# Minibinder design against a Bacteroidota dTTP/UTP pyrophosphatase

The binder covers a surface of the Bacteroidota dTTP/UTP pyrophosphatase formed by a loop, the helix that follows it and a neighbouring lysine-rich hairpin. It has 80 residues and meets this surface with two helices. All structures and binding outcomes here are computer predictions, not measurements.

Target sequence: MELFKKKIILASQSPRRSQLLRSAGFNFEVKLSDTEVEETYPAGLPVEEVAAFLAEKKAAAAFHLIENDEILLTADSIVHLEDTIFGKPRDYDDAFQILSRLSGRAHEVITGVCLWSKKKKVTFSGYSRVFFEQLSPKEIDYYIKNYQPWDKAGAYAIQEWIGLCKVSKIEGTYTNIMGLPVELVYRHLLRDFAEG

Starting binder: QELSEEEREFFEEELERLGRMAEMFMNNFQRRRRRIRHNHHHHHHDEEEEQLRRDMEIAIDFIIRQLQNLFEILMELLQQ

Structure prediction before any mutation:
């Protein structure tokens, strides 16, 4: 017996999001839109709303991919420290600078999620805080060269060497840091989408 | 060709949410425009105006796309 039966259309290229949904036993399919969505947002938007805004922006571009009573799922993750949102690094030097700034400090990971069907739309965010140990220049160089974090906000992925060896504490959920707050997704699906 | 109570509530709630978002964006843009006018002698005046214009375009485009999707859903439901 499946706990949630409706089919999810995941509009994300992230292998981590696909793996998380698979591991959690959801019925889903990956579909991608030909429409590219710029990861831009208006500068006056509060930091806690940026990821949700971007998730809805992606959802609007991908809504045509669902059929019948399928549920579209889009997501966007940001890494935030003080007044800075760290995007994907442009190159090696940018990745090095980002990791140097996160080194020895606590930063926030916020993942916005939009769930959207023909009859219902829910947008929410998961919040986590990640505590990095001090990262030496040699450790930063090692991570960048071996893991190539070009497509990762904040220049890292928590499931890789840096999360295994250099994170002392996590507040919030691990899955949110990986790119999808699965427990919140499950909660919203059951509460808001279980009945037609 | 009538919407159910559930469908009507969905559209009303979403339109209200988009209205609140649009108001938030407009308030932010008005405050920023006043600051730019007040700081007329700023070295980066033209850059601030251009960034404000880009931010307005991003916000307007977002609202329009959300409304377009809602309209498409409405037309599908009214045809059933």

Mutations are always in the binder, and each mutant is built on and compared with the working design, the best one so far.

Mutant 1. Four mutations come together: N to H at position 28, R to D at 32, I to F at 58 and E to Y at 76. N28 grazes target G44, R32 grazes target A43 and G44, I58 rests on target T40, Y41, P42 and F53, and E76 forms a salt bridge with target K118. The prediction places this mutant far below the working design. No reliable pose emerges, and this mutant alone cannot show which mutation is responsible.

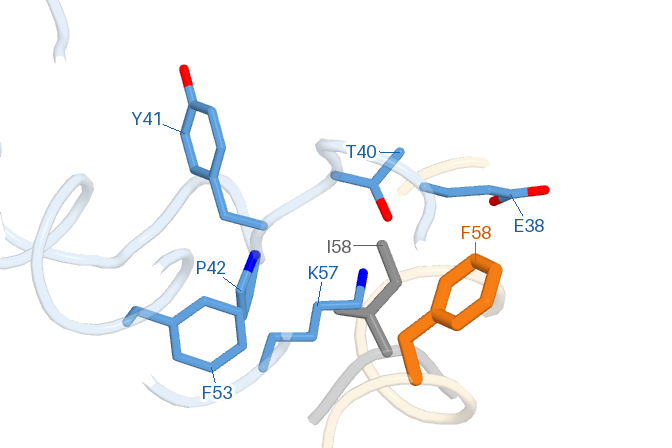
I to F at 58, overlaid on the earlier pose near target T40, Y41, P42 and F53, with the old side chain gray, the new one orange and target residues blue. Each close-up shows one of several predicted models, with close polar atoms joined by dashes; only those that persist from model to model count as bonds in the text.

Mutant 2. R to A at position 65, in helix 2, shortens a side chain lying against target A60. The computed verdict is improved binding, and the mutation is kept. A65 only brushes A60, so the gain may come from removing a bulky positive group near target K57.

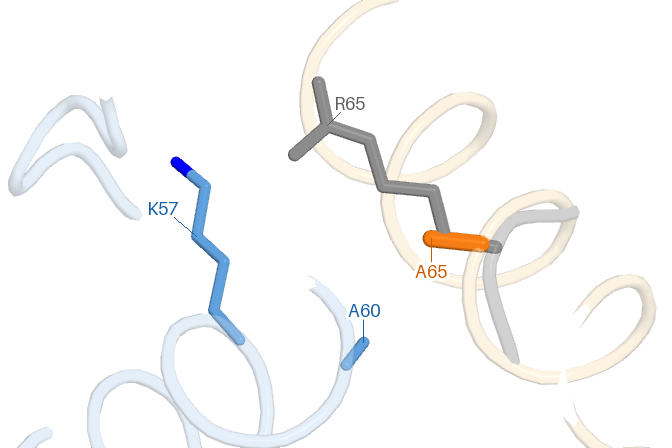
R to A at 65, with target K57 and A60.

Mutant 3. F to Y at position 62, in helix 2, adds a hydroxyl to a ring that sits against target F53, E56 and K57. Predicted binding deteriorates sharply, leaving no dependable pose. The site may lack room or a hydrogen-bond partner for the hydroxyl.

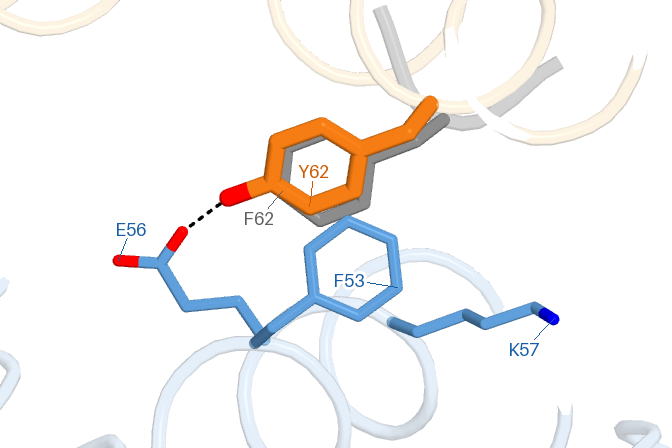
F to Y at 62, with target F53, E56 and K57.

Mutant 4. This combines F to L at position 10, R to Q at 32, D to I at 55 and N to D at 69. F10 lies along target K119, K120 and K121, and R32 skims target A43. D55 contacts target P42 and A43 and hydrogen-bonds to the A43 backbone, while N69 bonds to the target's A60 backbone and contacts its F63 and W116. The mutant is predicted to be a much weaker binder, with no trustworthy pose. Losing the D55 hydrogen bond or placing a charge beside aromatic rings could each hurt, but the effects cannot be separated.

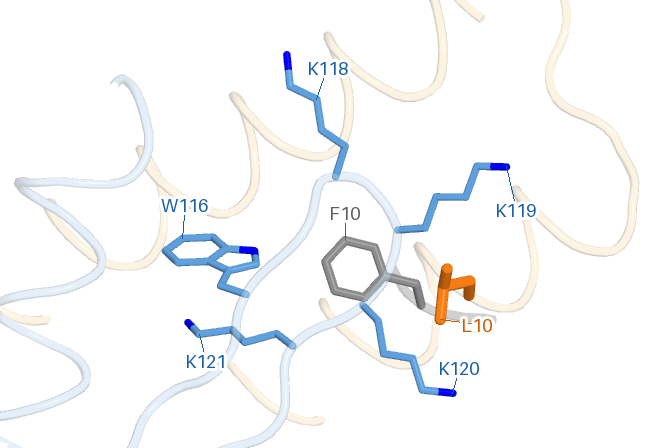
F to L at 10, overlaid on the earlier pose near target K119, K120 and K121.

Mutant 5. A to S at position 65 alters the light contact with target A60. The mutant likely ranks below the working design as a binder. S65 brushes A60 just as alanine does, so the contacts do not explain the drop. Since alanine outranks both arginine and serine, a small nonpolar residue seems to fit best.

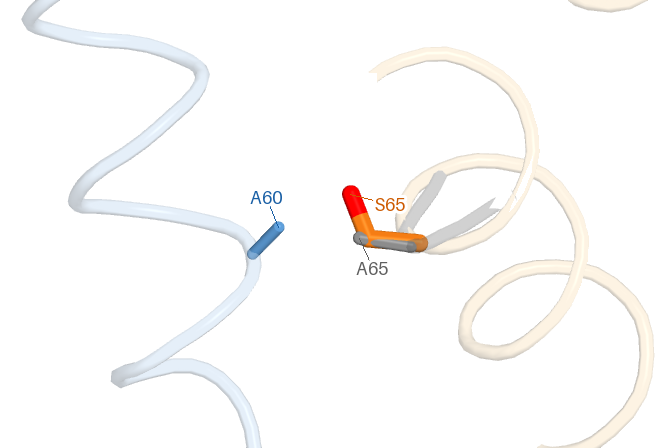
A to S at 65, with target A60.

Mutant 6. N to I at position 28, in helix 1, replaces an amide that just reaches target G44. Judged against the working design, it confers a large predicted improvement and is carried forward. I28 settles against target G44 and L45, and binder F29 now contacts target P42. A branched hydrocarbon probably covers this nonpolar stretch of loop better than an amide can.

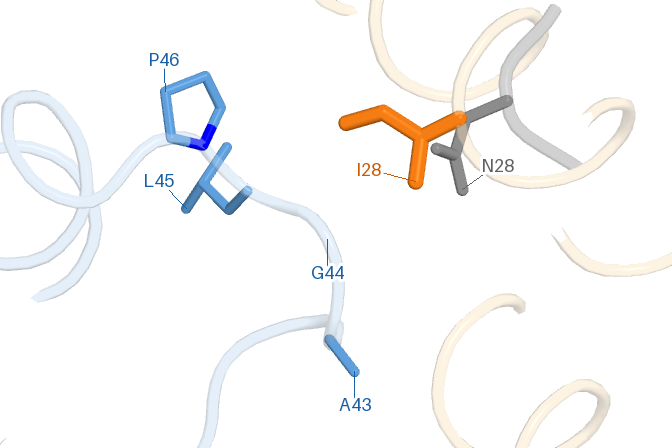
N to I at 28, with target A43, G44, L45 and P46.

Mutant 7. F to D at position 62 swaps the ring against target F53, E56 and K57 for a short acid. Modelling places it far below the working design, without a credible pose. Aspartate probably forfeits the nonpolar packing while bringing negative charge close to E56.

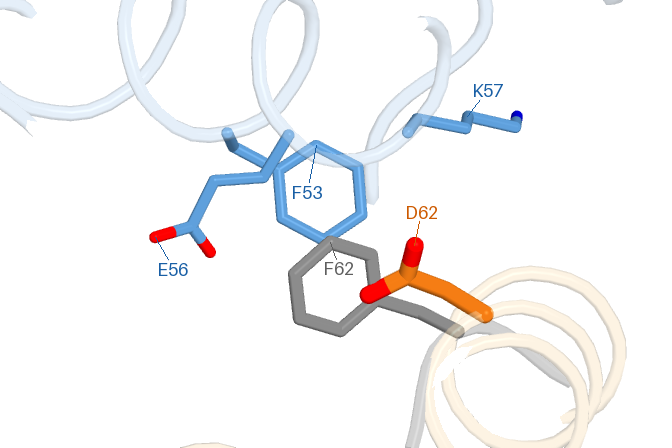
F to D at 62, with target F53, E56 and K57.

Mutant 8. I to A at position 36 trims a helix 1 residue with no lasting target contact. The computed verdict is essentially unchanged binding, and the working design keeps I36. Alanine also stays clear of the target, which likely explains the indifference.

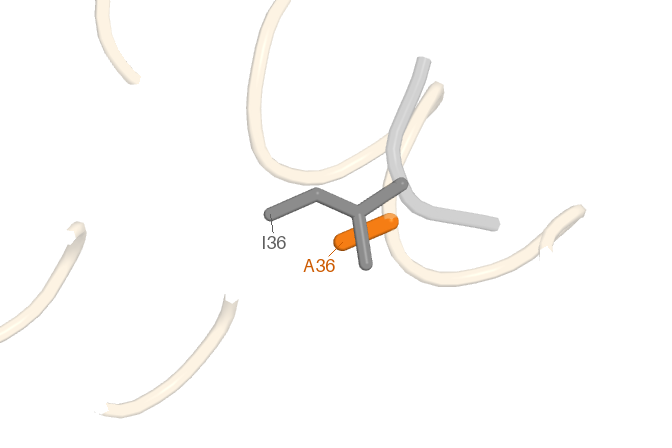
I to A at 36, with no target residue close enough to draw.

Mutant 9. M to K at position 21, in helix 1, changes a residue that lightly touches target F53 and E56. Predicted binding stays about the same, so M21 remains. K21 forms a salt bridge with E56, but binder F10 loses contact with target K121 and binder I73 with target W116. These changes may cancel, or the new charge pair may be worth little against the cost of displacing water.

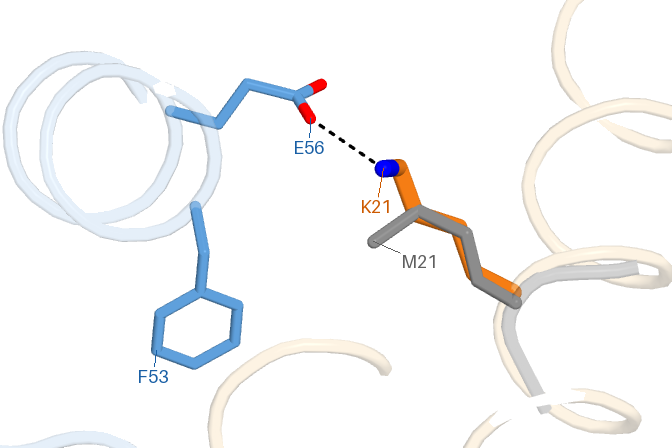
M to K at 21, with target F53 and E56.

Mutant 10. E to Q at position 76, late in helix 2, neutralizes the salt-bridge partner of target K118. The mutant is predicted to bind much like the working design and is not adopted. Q76 hydrogen-bonds to K118, suggesting that a neutral polar partner serves as well as a charged one.

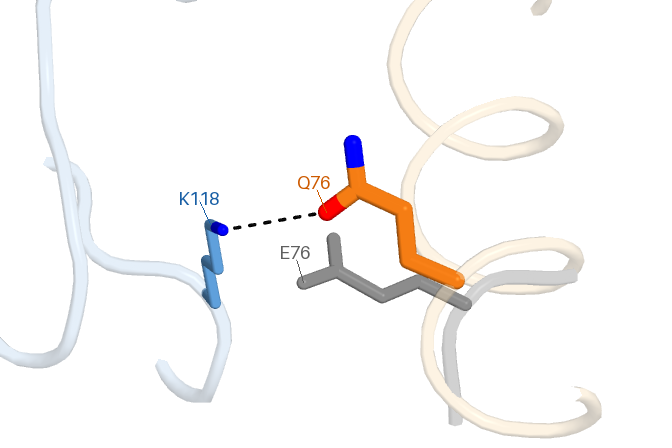
E to Q at 76, with target K118.

Mutant 11. F to L at position 62 puts a smaller nonpolar side chain in place of the ring against target F53, E56 and K57. It likely ranks far below the working design as a binder. L62 reaches F53 and K57 but not E56. Binder Q66 shifts its hydrogen bond off the E56 backbone, and binder F10 and I73 lose target K121 and W116, respectively. With tyrosine and aspartate also faring badly, the site seems to need both the shape and the nonpolar character of phenylalanine.

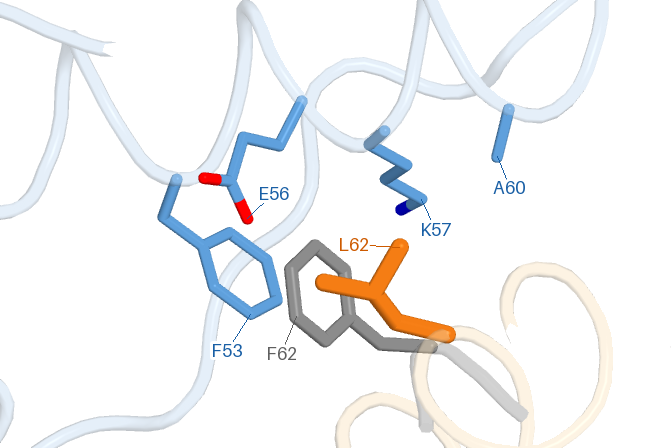
F to L at 62, with target F53, E56, K57 and A60.

Mutant 12. I to F at position 58, in helix 2, now comes alone, enlarging the residue nestled among target T40, Y41, P42 and F53. It confers greatly diminished binding in the prediction, and no convincing pose is found. The ring is probably too bulky for this niche, which could also account for mutant 1.

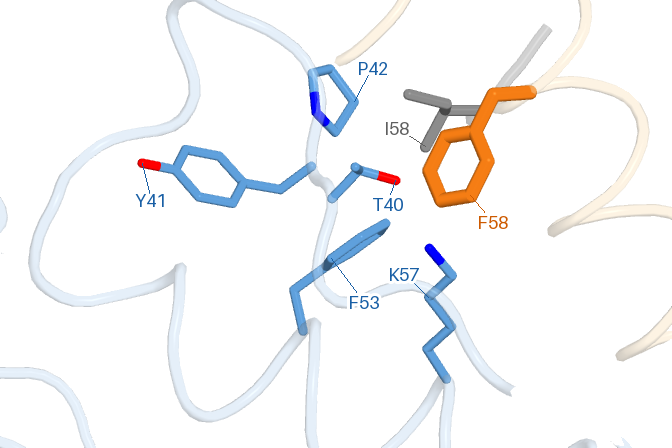
I to F at 58, with target T40, Y41, P42, F53 and K57.

Mutant 13. F to W at position 25, in helix 1, enlarges a ring that spans target P42 and F53. The prediction places it below the working design. W25 retains F53 but loses P42, and binder M24 and I28 both lose target L45. The larger ring may push helix 1 away from the loop.

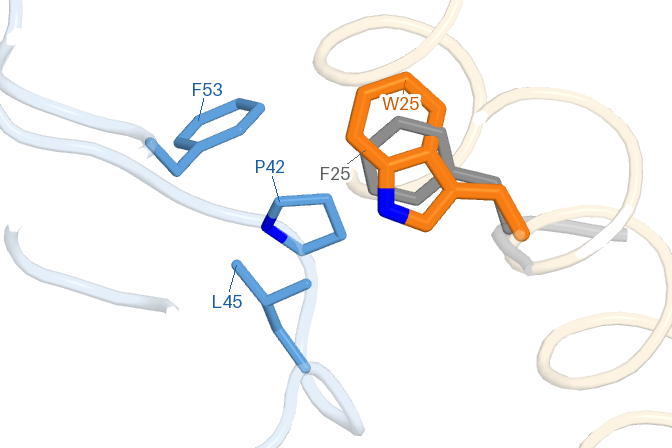
F to W at 25, with target P42, L45 and F53.

Mutant 14. The mutations are E to Q at position 14, A to G at 59, N to V at 69 and Q to A at 79. E14 forms a salt bridge with target K121, A59 grazes target P42, and Q79 has no lasting contact. N69 hydrogen-bonds to the target's A60 backbone and touches its F63 and W116. The computed verdict is improved binding, and all four are kept. Q14 lies against K121 without the salt bridge, while G59 and A79 leave their positions' contacts unchanged. V69 packs against A60, F63 and W116, and binder Q66 gains contact with W116 as binder I73 loses it. Valine plausibly suits this nonpolar patch, but no single mutation can be credited.

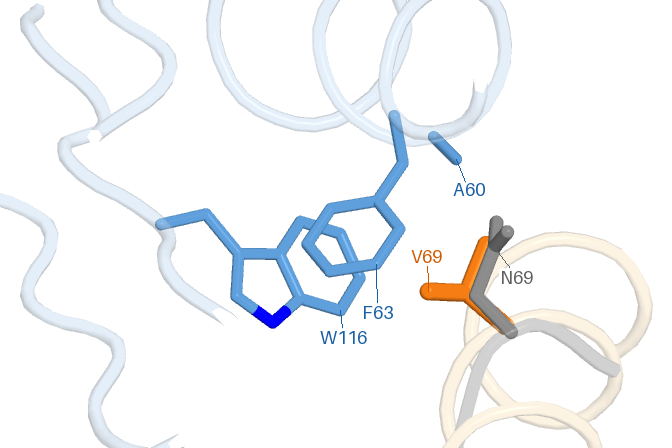
N to V at 69, with target A60, F63 and W116.

Mutant 15. I to A at position 64 shortens a helix 2 residue that makes no sustained target contact. Predicted binding persists about unchanged, and I64 stays. A64 does not engage the target either, so this position appears to lie outside the interface.

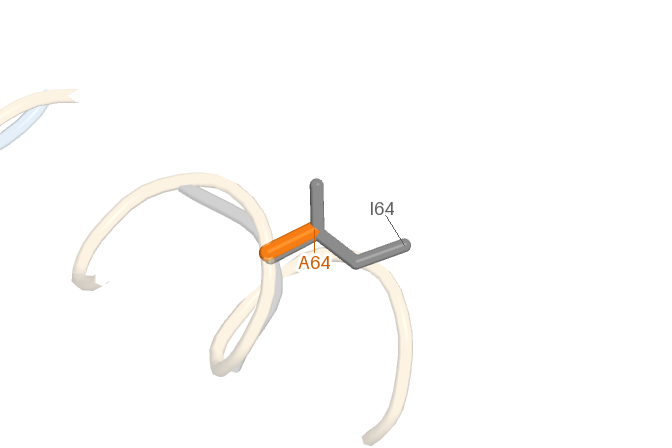
I to A at 64, with no target residue close enough to draw.

The best design overall is mutant 14, which carries Q14, I28, G59, A65, V69 and A79. It is predicted to bind far better than the starting binder, with a confidently modelled interface.

Final binder: QELSEEEREFFEEQLERLGRMAEMFMNIFQRRRRRIRHNHHHHHHDEEEEQLRRDMEIGIDFIIAQLQVLFEILMELLAQ

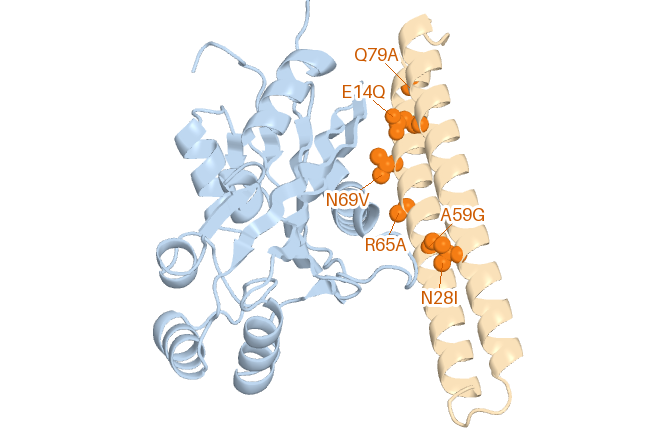
The final complex, with the target pale blue, the binder pale orange and side chains that differ from the start shown as orange spheres.

The predictions favor a closely fitted nonpolar core around target P42 and F53, supplied by binder F25, I58 and F62. They also favor isoleucine at binder position 28, against target G44 and L45, and a small nonpolar residue at 65, opposite target A60. Valine at 69 fits the target's F63 and W116 patch, though it is supported only as part of a group.

Around this core, binder F10 lies on the lysine hairpin, R17 pairs with target E56, and D55 and Q66 hydrogen-bond to the target backbone, but none is tested alone. Adding a salt bridge at 21 or removing one at 76 makes little predicted difference, as does trimming 36 or 64. The changes to avoid are larger rings at 25 and 58, serine or arginine at 65, and replacing F62, even with leucine or tyrosine.